The target was a molybdate transport system regulatory protein from Burkholderiales, possibly just one domain of it, and the binder was a 119-residue nanobody.

Target sequence: MRGMVARSTPPLVKPKPAPKLAPKPSLKLRMRVTVGDIIAIGPGKIALLQALDETGSITAAAKSLDMSYRRAWLLIDELNRALKTPAVATAAGGAKGGGSALTDSGRALITLYRQIEDTALQAAKPEIRQLMKLLAT

Starting nanobody: ELQLVESGGGLVQAGGSLTVSCAASGDTSGITIMGWSRQAPGKERELVAEIFSDGSTNYADTVKGRFTISRDNAKNTLYLQMNSLKPEDTAMYYCAAYKYVEEGYATHWGQGTQVTVSG

Backbone model:
Amino acid sequence: MRGMVARSTPPLVKPKPAPKLAPKPSLKLRMRVTVGDIIAIGPGKIALLQALDETGSITAAAKSLDMSYRRAWLLIDELNRALKTPAVATAAGGAKGGGSALTDSGRALITLYRQIEDTALQAAKPEIRQLMKLLAT
Amino acid sequence: ELQLVESGGGLVQAGGSLTVSCAASGDTSGITIMGWSRQAPGKERELVAEIFSDGSTNYADTVKGRFTISRDNAKNTLYLQMNSLKPEDTAMYYCAAYKYVEEGYATHWGQGTQVTVSG
């Protein structure tokens, strides 16, 4: 018999767990630009471009995102195929295994993507406030 | 349309060397990765080595420093140079091409070439 607790008293009612004092709610927009069934531009590819800019290599960028080199390479390849001008350029192989770097177009893409996010969030502030009031916090 | 034909497999003594080749023919457009996988009896197929269209390479930990992948673009031929071979390298070796098509990527496989390491 599992830990027979005295039963002559009313069953202990577990207190309702206090609502988790959750961090303040936040909203994250996840914009995707599609061409057919391909997500040409989206949060994953933008994060990878930012990581490439910060780290200077696809290998290090992939590691920083807990992503395989193959996955990162293919995301960049797919992005470049979707654009008129490549976002990432590869140098011919060098002593350190060649290099990949953002182009001016790649930097502009990141900037535009973030600007669209900010514009949308600012424009929707009243609706976002109403949405946040529906949360159980 | 894309055909991959492996060759160069055979029997080799432990500690020996062997080169396997993969000839690509037909529609070779859009190939982004070529590589070698292997399957030993009773085991799952595992990646051995791959080469990307920019010339970068990736190797399984079990073959690093012993195997070298290369590609001759003029001949559309992929090579795997295998040195310091061990009995554990005994497997069917498959060539693969990862090709960009209209709606993403697709993998094409060759029929395989047997490598047997004795001793």

The site centred on a helical face of the target bearing Tyr69, Arg70, Trp73, Leu74, Asp77, Glu78 and Arg81. Numbering is sequential along each chain, not an antibody scheme. Edited residues are always the binder's, and the partners they touched are the target's. All structures and outcomes were computed, and none was confirmed by experiment.

## Trial 1: Along CDR3

The edits were Tyr98Val, Glu102Arg and Thr107Asp. Tyr98 had rested on Leu74, Glu102 had grazed Ile38, and Thr107 had no steady partner. What followed for predicted binding was a large enhancement, and the variant became the parent.

Asp107 formed a salt bridge with Arg70, Val98 just reached that arginine, and Arg102 made no lasting contact. The binder's Tyr105 also settled against Glu78. The new charge pair was a plausible cause, though it was not tested alone.

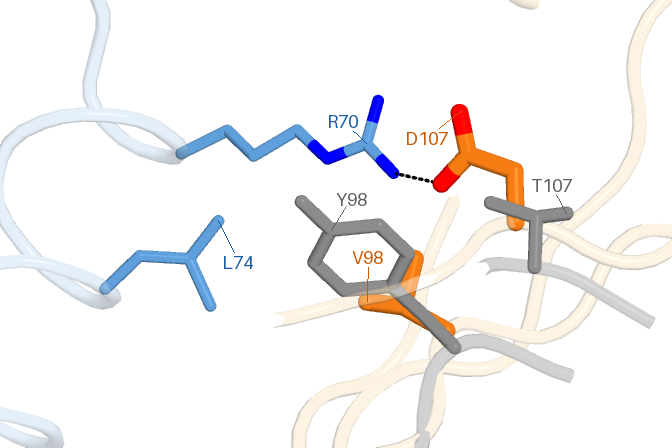
Tyr98Val and Thr107Asp near Arg70 and Leu74, with old side chains gray, new ones orange and target residues blue. The close-ups each come from a single predicted structure, whose polar contacts are dashed; the description keeps to bonds found in a majority of the models.

## Trial 2: Two glutamines

Phe52Gln replaced a CDR2 ring lying against Tyr69, Arg70 and Trp73, and Tyr100Gln replaced a CDR3 ring lying on Arg81. In the prediction, this variant looked like a far worse binder than the parent. It could not be placed reliably, perhaps because glutamine lacks a ring's broad packing surface.

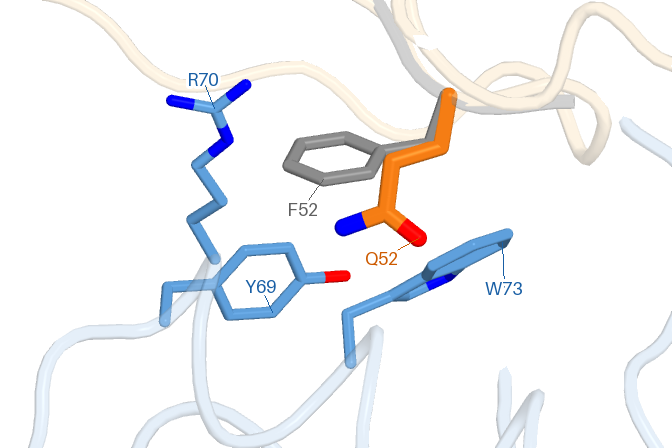
Phe52Gln, laid onto the parent's pose, with target Tyr69, Arg70 and Trp73.

## Trial 3: Positions 33 and 56

Next came Ile33Met and Ser56Pro. Ile33 had touched Arg70 and Leu74, while Ser56 had hydrogen-bonded to Tyr69. The predicted call was sharply reduced binding. No dependable pose emerged, but proline has no hydroxyl and might have distorted CDR2, and methionine might have fitted less snugly.

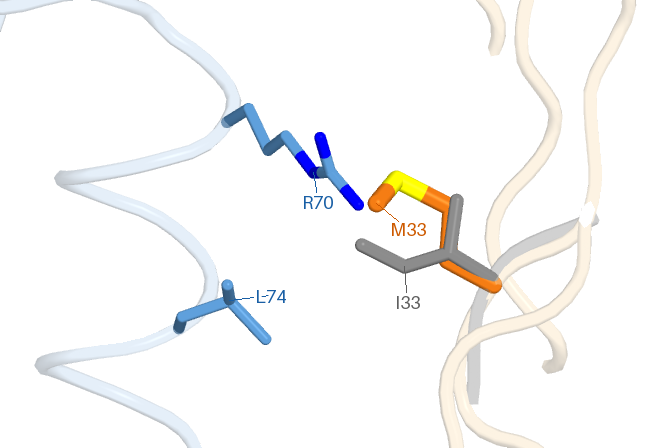
Ile33Met, laid onto the parent's pose, with target Arg70 and Leu74.

## Trial 4: Positions 52, 54 and 100

Phe52Met and Tyr100Glu removed the rings on Trp73 and Arg81, and Asp54Trp removed a hydrogen-bond partner of Trp73. With these edits, the modelled interaction was severely undermined. The geometry was too uncertain to separate lost contacts from possible crowding by the new tryptophan.

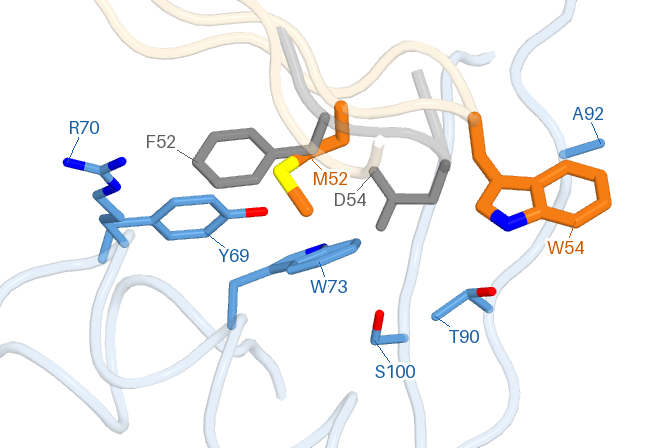
Asp54Trp and Phe52Met, laid onto the parent's pose, near target Tyr69, Arg70 and Trp73.

## Trial 5: Hydrophobic replacements

This trial combined Thr32Val, Ser53Trp and Ala106Val. Thr32 had leaned on Trp73, Ser53 had skimmed it, and Ala106 had no stable contact. The complex was predicted to form about as readily as before, and the parent was kept. Val32 and Trp53 both lay against Trp73, while Val106 stayed clear, so extra packing brought no evident net gain.

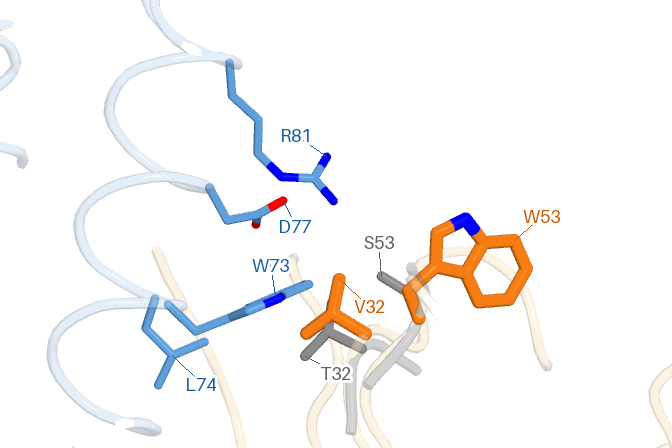
Thr32Val and Ser53Trp with target Trp73, Leu74, Asp77 and Arg81.

## Trial 6: Positions 103 and 105

The binder was changed by Glu103Trp and Tyr105Leu. Glu103 had brushed Ile38, whereas Tyr105 had nestled against Leu74 and Glu78, hydrogen-bonding to their backbone and to Asp77. What followed was a large predicted impairment, without a trustworthy pose. Leucine cannot make those hydrogen bonds, which may have contributed.

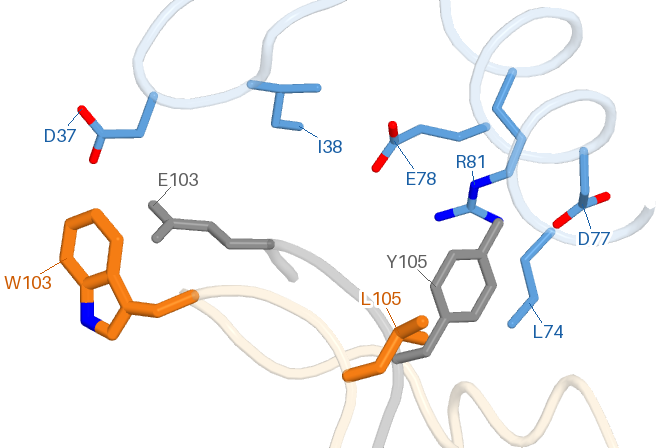
Tyr105Leu and Glu103Trp with target Ile38, Leu74, Asp77 and Glu78.

## Trial 7: Positions 52, 53 and 100

Phe52Thr and Ser53His altered residues facing Trp73, and Tyr100Asp altered the one covering Arg81. The variant looked like a much poorer binder in the model, and its placement was unresolved. An acid might seem a natural partner for Arg81, but any attraction apparently failed to offset the missing rings.

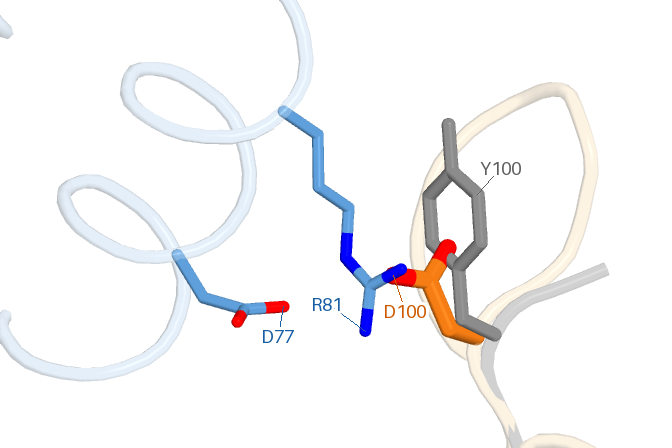
Tyr100Asp, laid onto the parent's pose, with target Asp77 and Arg81.

## Trial 8: Two glutamates and a leucine

Here the edits were Phe52Glu, Ser53Leu and Val98Glu. Phe52 had spanned Tyr69, Arg70 and Trp73, with Ser53 grazing Trp73 and Val98 grazing Arg70. The prediction was greatly reduced binding, with no credible arrangement. Burying a carboxylate in place of a phenyl ring was probably costly, even beside an arginine.

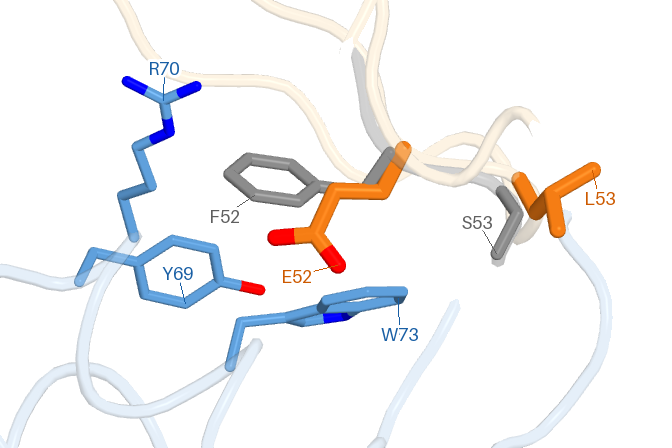
Phe52Glu and Ser53Leu, laid onto the parent's pose, with target Tyr69, Arg70 and Trp73.

## Trial 9: Positions 54 and 100

Asp54Asn changed a residue hydrogen-bonded to Trp73, and Tyr100Arg changed the ring on Arg81. Together they undermined the computed interaction.

Asn54 lost the hydrogen bond and only skimmed Trp73, Thr90, Ala91 and Ala92. Arg100 gained a salt bridge with Asp77 but lay against the similarly charged Arg81. Repulsion and the lost bond plausibly outweighed the bridge.

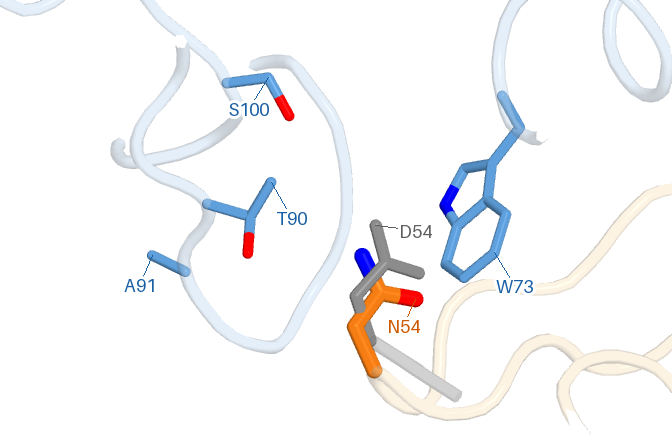
Asp54Asn with target Trp73, Thr90, Ala91 and Ser100.

## Trial 10: Acids and amides

Asn58Asp and Glu103Asn altered residues in faint contact with Tyr69 and Ile38, respectively. The complex was expected to form more readily, and this variant became the parent.

Asp58 now sat against Tyr69, and Asn103 against Ile38. Closer packing may have helped, as may removing a negative charge that had lain near the target's Asp37 in the starting design.

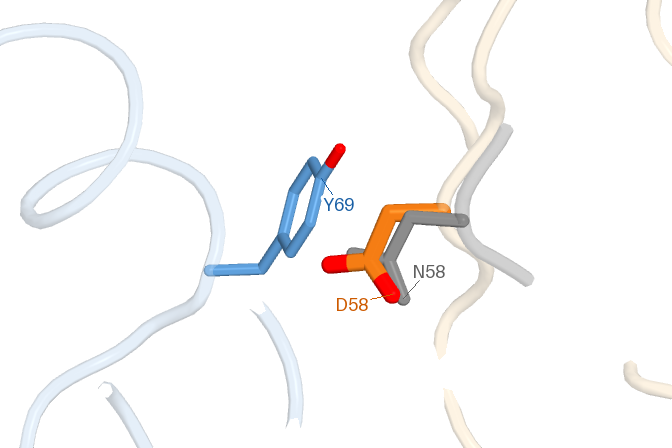
Asn58Asp beside target Tyr69.

## Trial 11: Neighbours in CDR2

The edits were Ser53Phe and Asp54Ile, where serine had brushed Trp73 and aspartate had hydrogen-bonded to it. What followed for modelled binding was severe impairment.

Both new side chains met Trp73, with Phe53 also reaching Ala92 and Ile54 reaching Thr90. In CDR1, Thr32 traded packing for hydrogen bonds to Trp73 and Asp77, and Ile33 reached Trp73. However, Asp54's hydrogen bond, Asp58's contact with Tyr69 and Asp107's bridge to Arg70 all disappeared, suggesting that local packing came at the wider interface's expense.

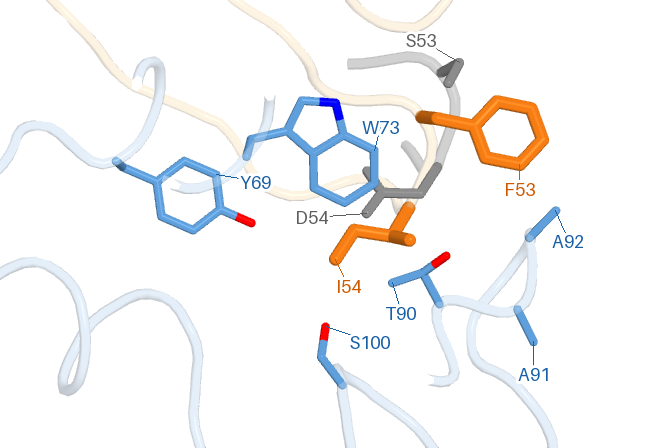
Asp54Ile and Ser53Phe with target Tyr69, Trp73, Thr90 and Ala92.

## Trial 12: Positions 32 and 100

Thr32Tyr enlarged a residue on Trp73, and Tyr100Gly deleted the side chain on Arg81. The variant looked like a far weaker binder in the prediction, with no settled pose. Crowding at 32, or lost packing and a looser CDR3, could have been responsible.

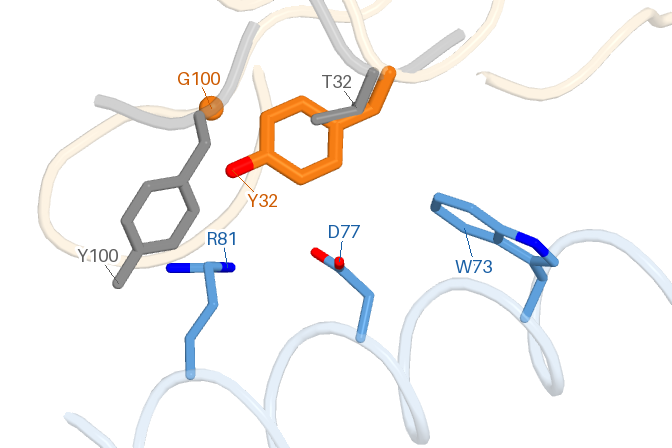
Thr32Tyr and Tyr100Gly with target Trp73, Asp77 and Arg81.

## Trial 13: Threonine and valine

This trial paired Thr32Val with Val101Thr. Thr32 had rested on Trp73, and Val101 had no regular partner. The predicted call was enhanced binding, and both edits were carried forward.

Val32 stayed on Trp73, and Thr101 remained unengaged, so the contacts did not explain the gain. Valine may suit the indole better, but Thr32Val had also been part of the neutral trial 5.

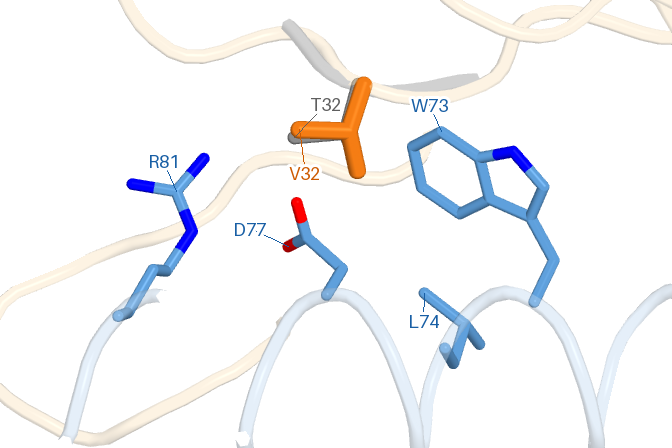
Thr32Val with target Trp73, Leu74, Asp77 and Arg81.

## Trial 14: Positions 52 and 56

Phe52Thr shrank the residue spanning Tyr69, Arg70 and Trp73, while Ser56Ile removed the hydroxyl bonded to Tyr69. With this pair, the predicted interaction was badly undermined. The docking was uncertain, conceivably because both edits withdrew support from the target's Tyr69.

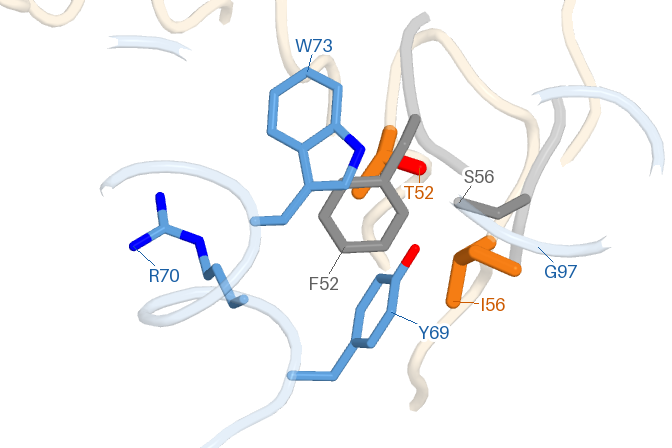
Ser56Ile and Phe52Thr with target Tyr69, Arg70 and Trp73.

## Trial 15: Positions 32 and 105

Val32Trp and Tyr105Ile replaced the valine on Trp73 and the tyrosine engaging Leu74, Asp77 and Glu78. The complex was predicted to form far less readily, and its contacts could not be read reliably. Excess bulk at 32 and lost hydrogen bonds at 105 were both reasonable suspects.

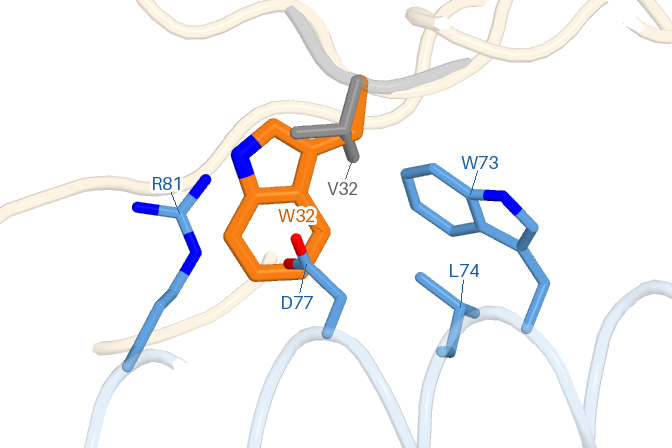
Val32Trp, laid onto the parent's pose, with target Trp73, Leu74, Asp77 and Arg81.

## Trial 16: One edit in each loop

The binder received Gly30Asn, Phe52Pro and Tyr100Arg. Gly30 had no steady contact, Phe52 had covered Tyr69, Arg70 and Trp73, and Tyr100 had covered Arg81. A large impairment of computed binding followed.

The nanobody shifted. Pro52 kept Tyr69 and Trp73 but lost Arg70, Arg100 again bridged to Asp77 beside Arg81, and Asn30 stayed free. The binder's Ile33, Val98 and Tyr105 gained contacts, while Ser56 stopped leaning on Tyr69. The gains apparently could not replace the rings.

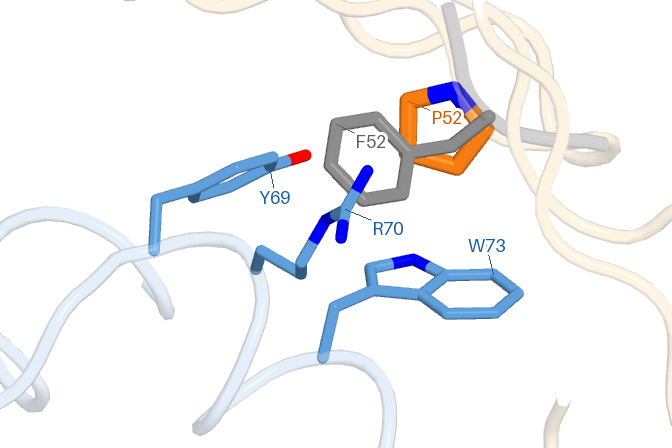
Phe52Pro with target Tyr69, Arg70 and Trp73.

## Trial 17: Within CDR1

Thr28Ile and Gly30Asn changed residues without stable target contacts. The modelled variant looked neither better nor worse than the parent, which was retained. Neither new residue engaged the target, and the result suggested that Gly30Asn had mattered little in trial 16.

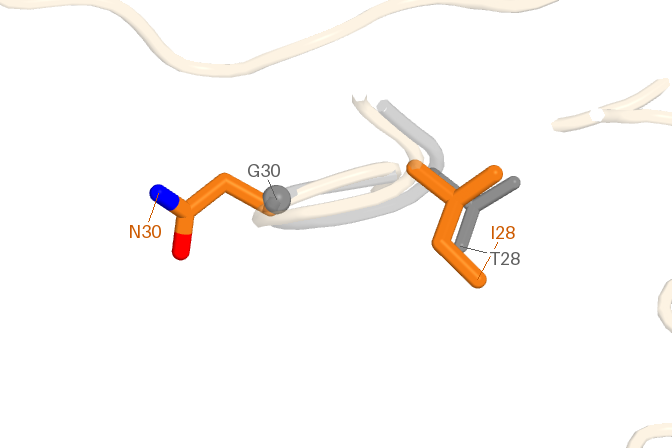
Thr28Ile and Gly30Asn, with no target residue near enough to draw.

## Trial 18: Positions 50, 100 and 105

The edits were Glu50Thr, Tyr100Lys and Tyr105Phe. Glu50 had formed a salt bridge with Arg70, Tyr100 had lain on Arg81, and Tyr105 had hydrogen-bonded to Asp77 and the Glu78 backbone. The predicted call was much weaker binding, with no convincing pose. A lost bridge, a missing hydroxyl and a positive charge near Arg81 could each have contributed.

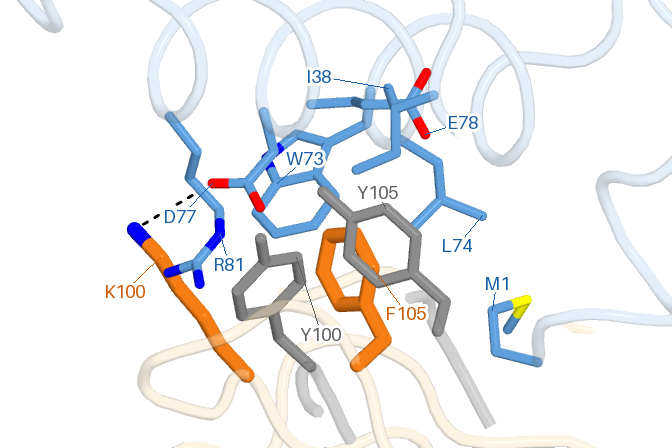
Tyr105Phe and Tyr100Lys with target Leu74, Asp77, Glu78 and Arg81.

## The resulting design

The best design came from trial 13 and carried Thr32Val, Asn58Asp, Tyr98Val, Val101Thr, Glu102Arg, Glu103Asn and Thr107Asp. It was predicted to bind far better than the start, with moderate confidence in its interface.

Final sequence: ELQLVESGGGLVQAGGSLTVSCAASGDTSGIVIMGWSRQAPGKERELVAEIFSDGSTDYADTVKGRFTISRDNAKNTLYLQMNSLKPEDTAMYYCAAVKYTRNGYADHWGQGTQVTVSG

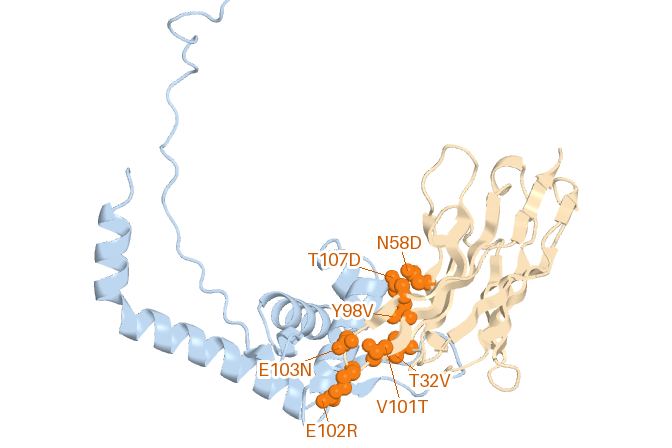
The whole final complex, with the target pale blue, the binder pale orange and side chains differing from the start as orange spheres.

## What this target wants

The predictions favored aromatic binder residues along the helix: Phe52 across Tyr69, Arg70 and Trp73, Tyr100 on Arg81, and Tyr105 on Leu74 with hydrogen bonds to Asp77 and the Glu78 backbone. They also favored acids at binder positions 50 and 107 to pair with Arg70. Compact side chains completed the fit, with Val32 and the hydrogen-bonding Asp54 at Trp73, Ile33 at Arg70 and Leu74, and Ser56 and Asp58 at Tyr69.

Because edits always came in groups, these individual preferences remain inferences. The predictions argued against replacing the binder's Phe52, Tyr100 or Tyr105, even with a seemingly complementary charge at 52 or 100, against large rings at 32, and against giving up the hydrogen bonds at 54 and 56.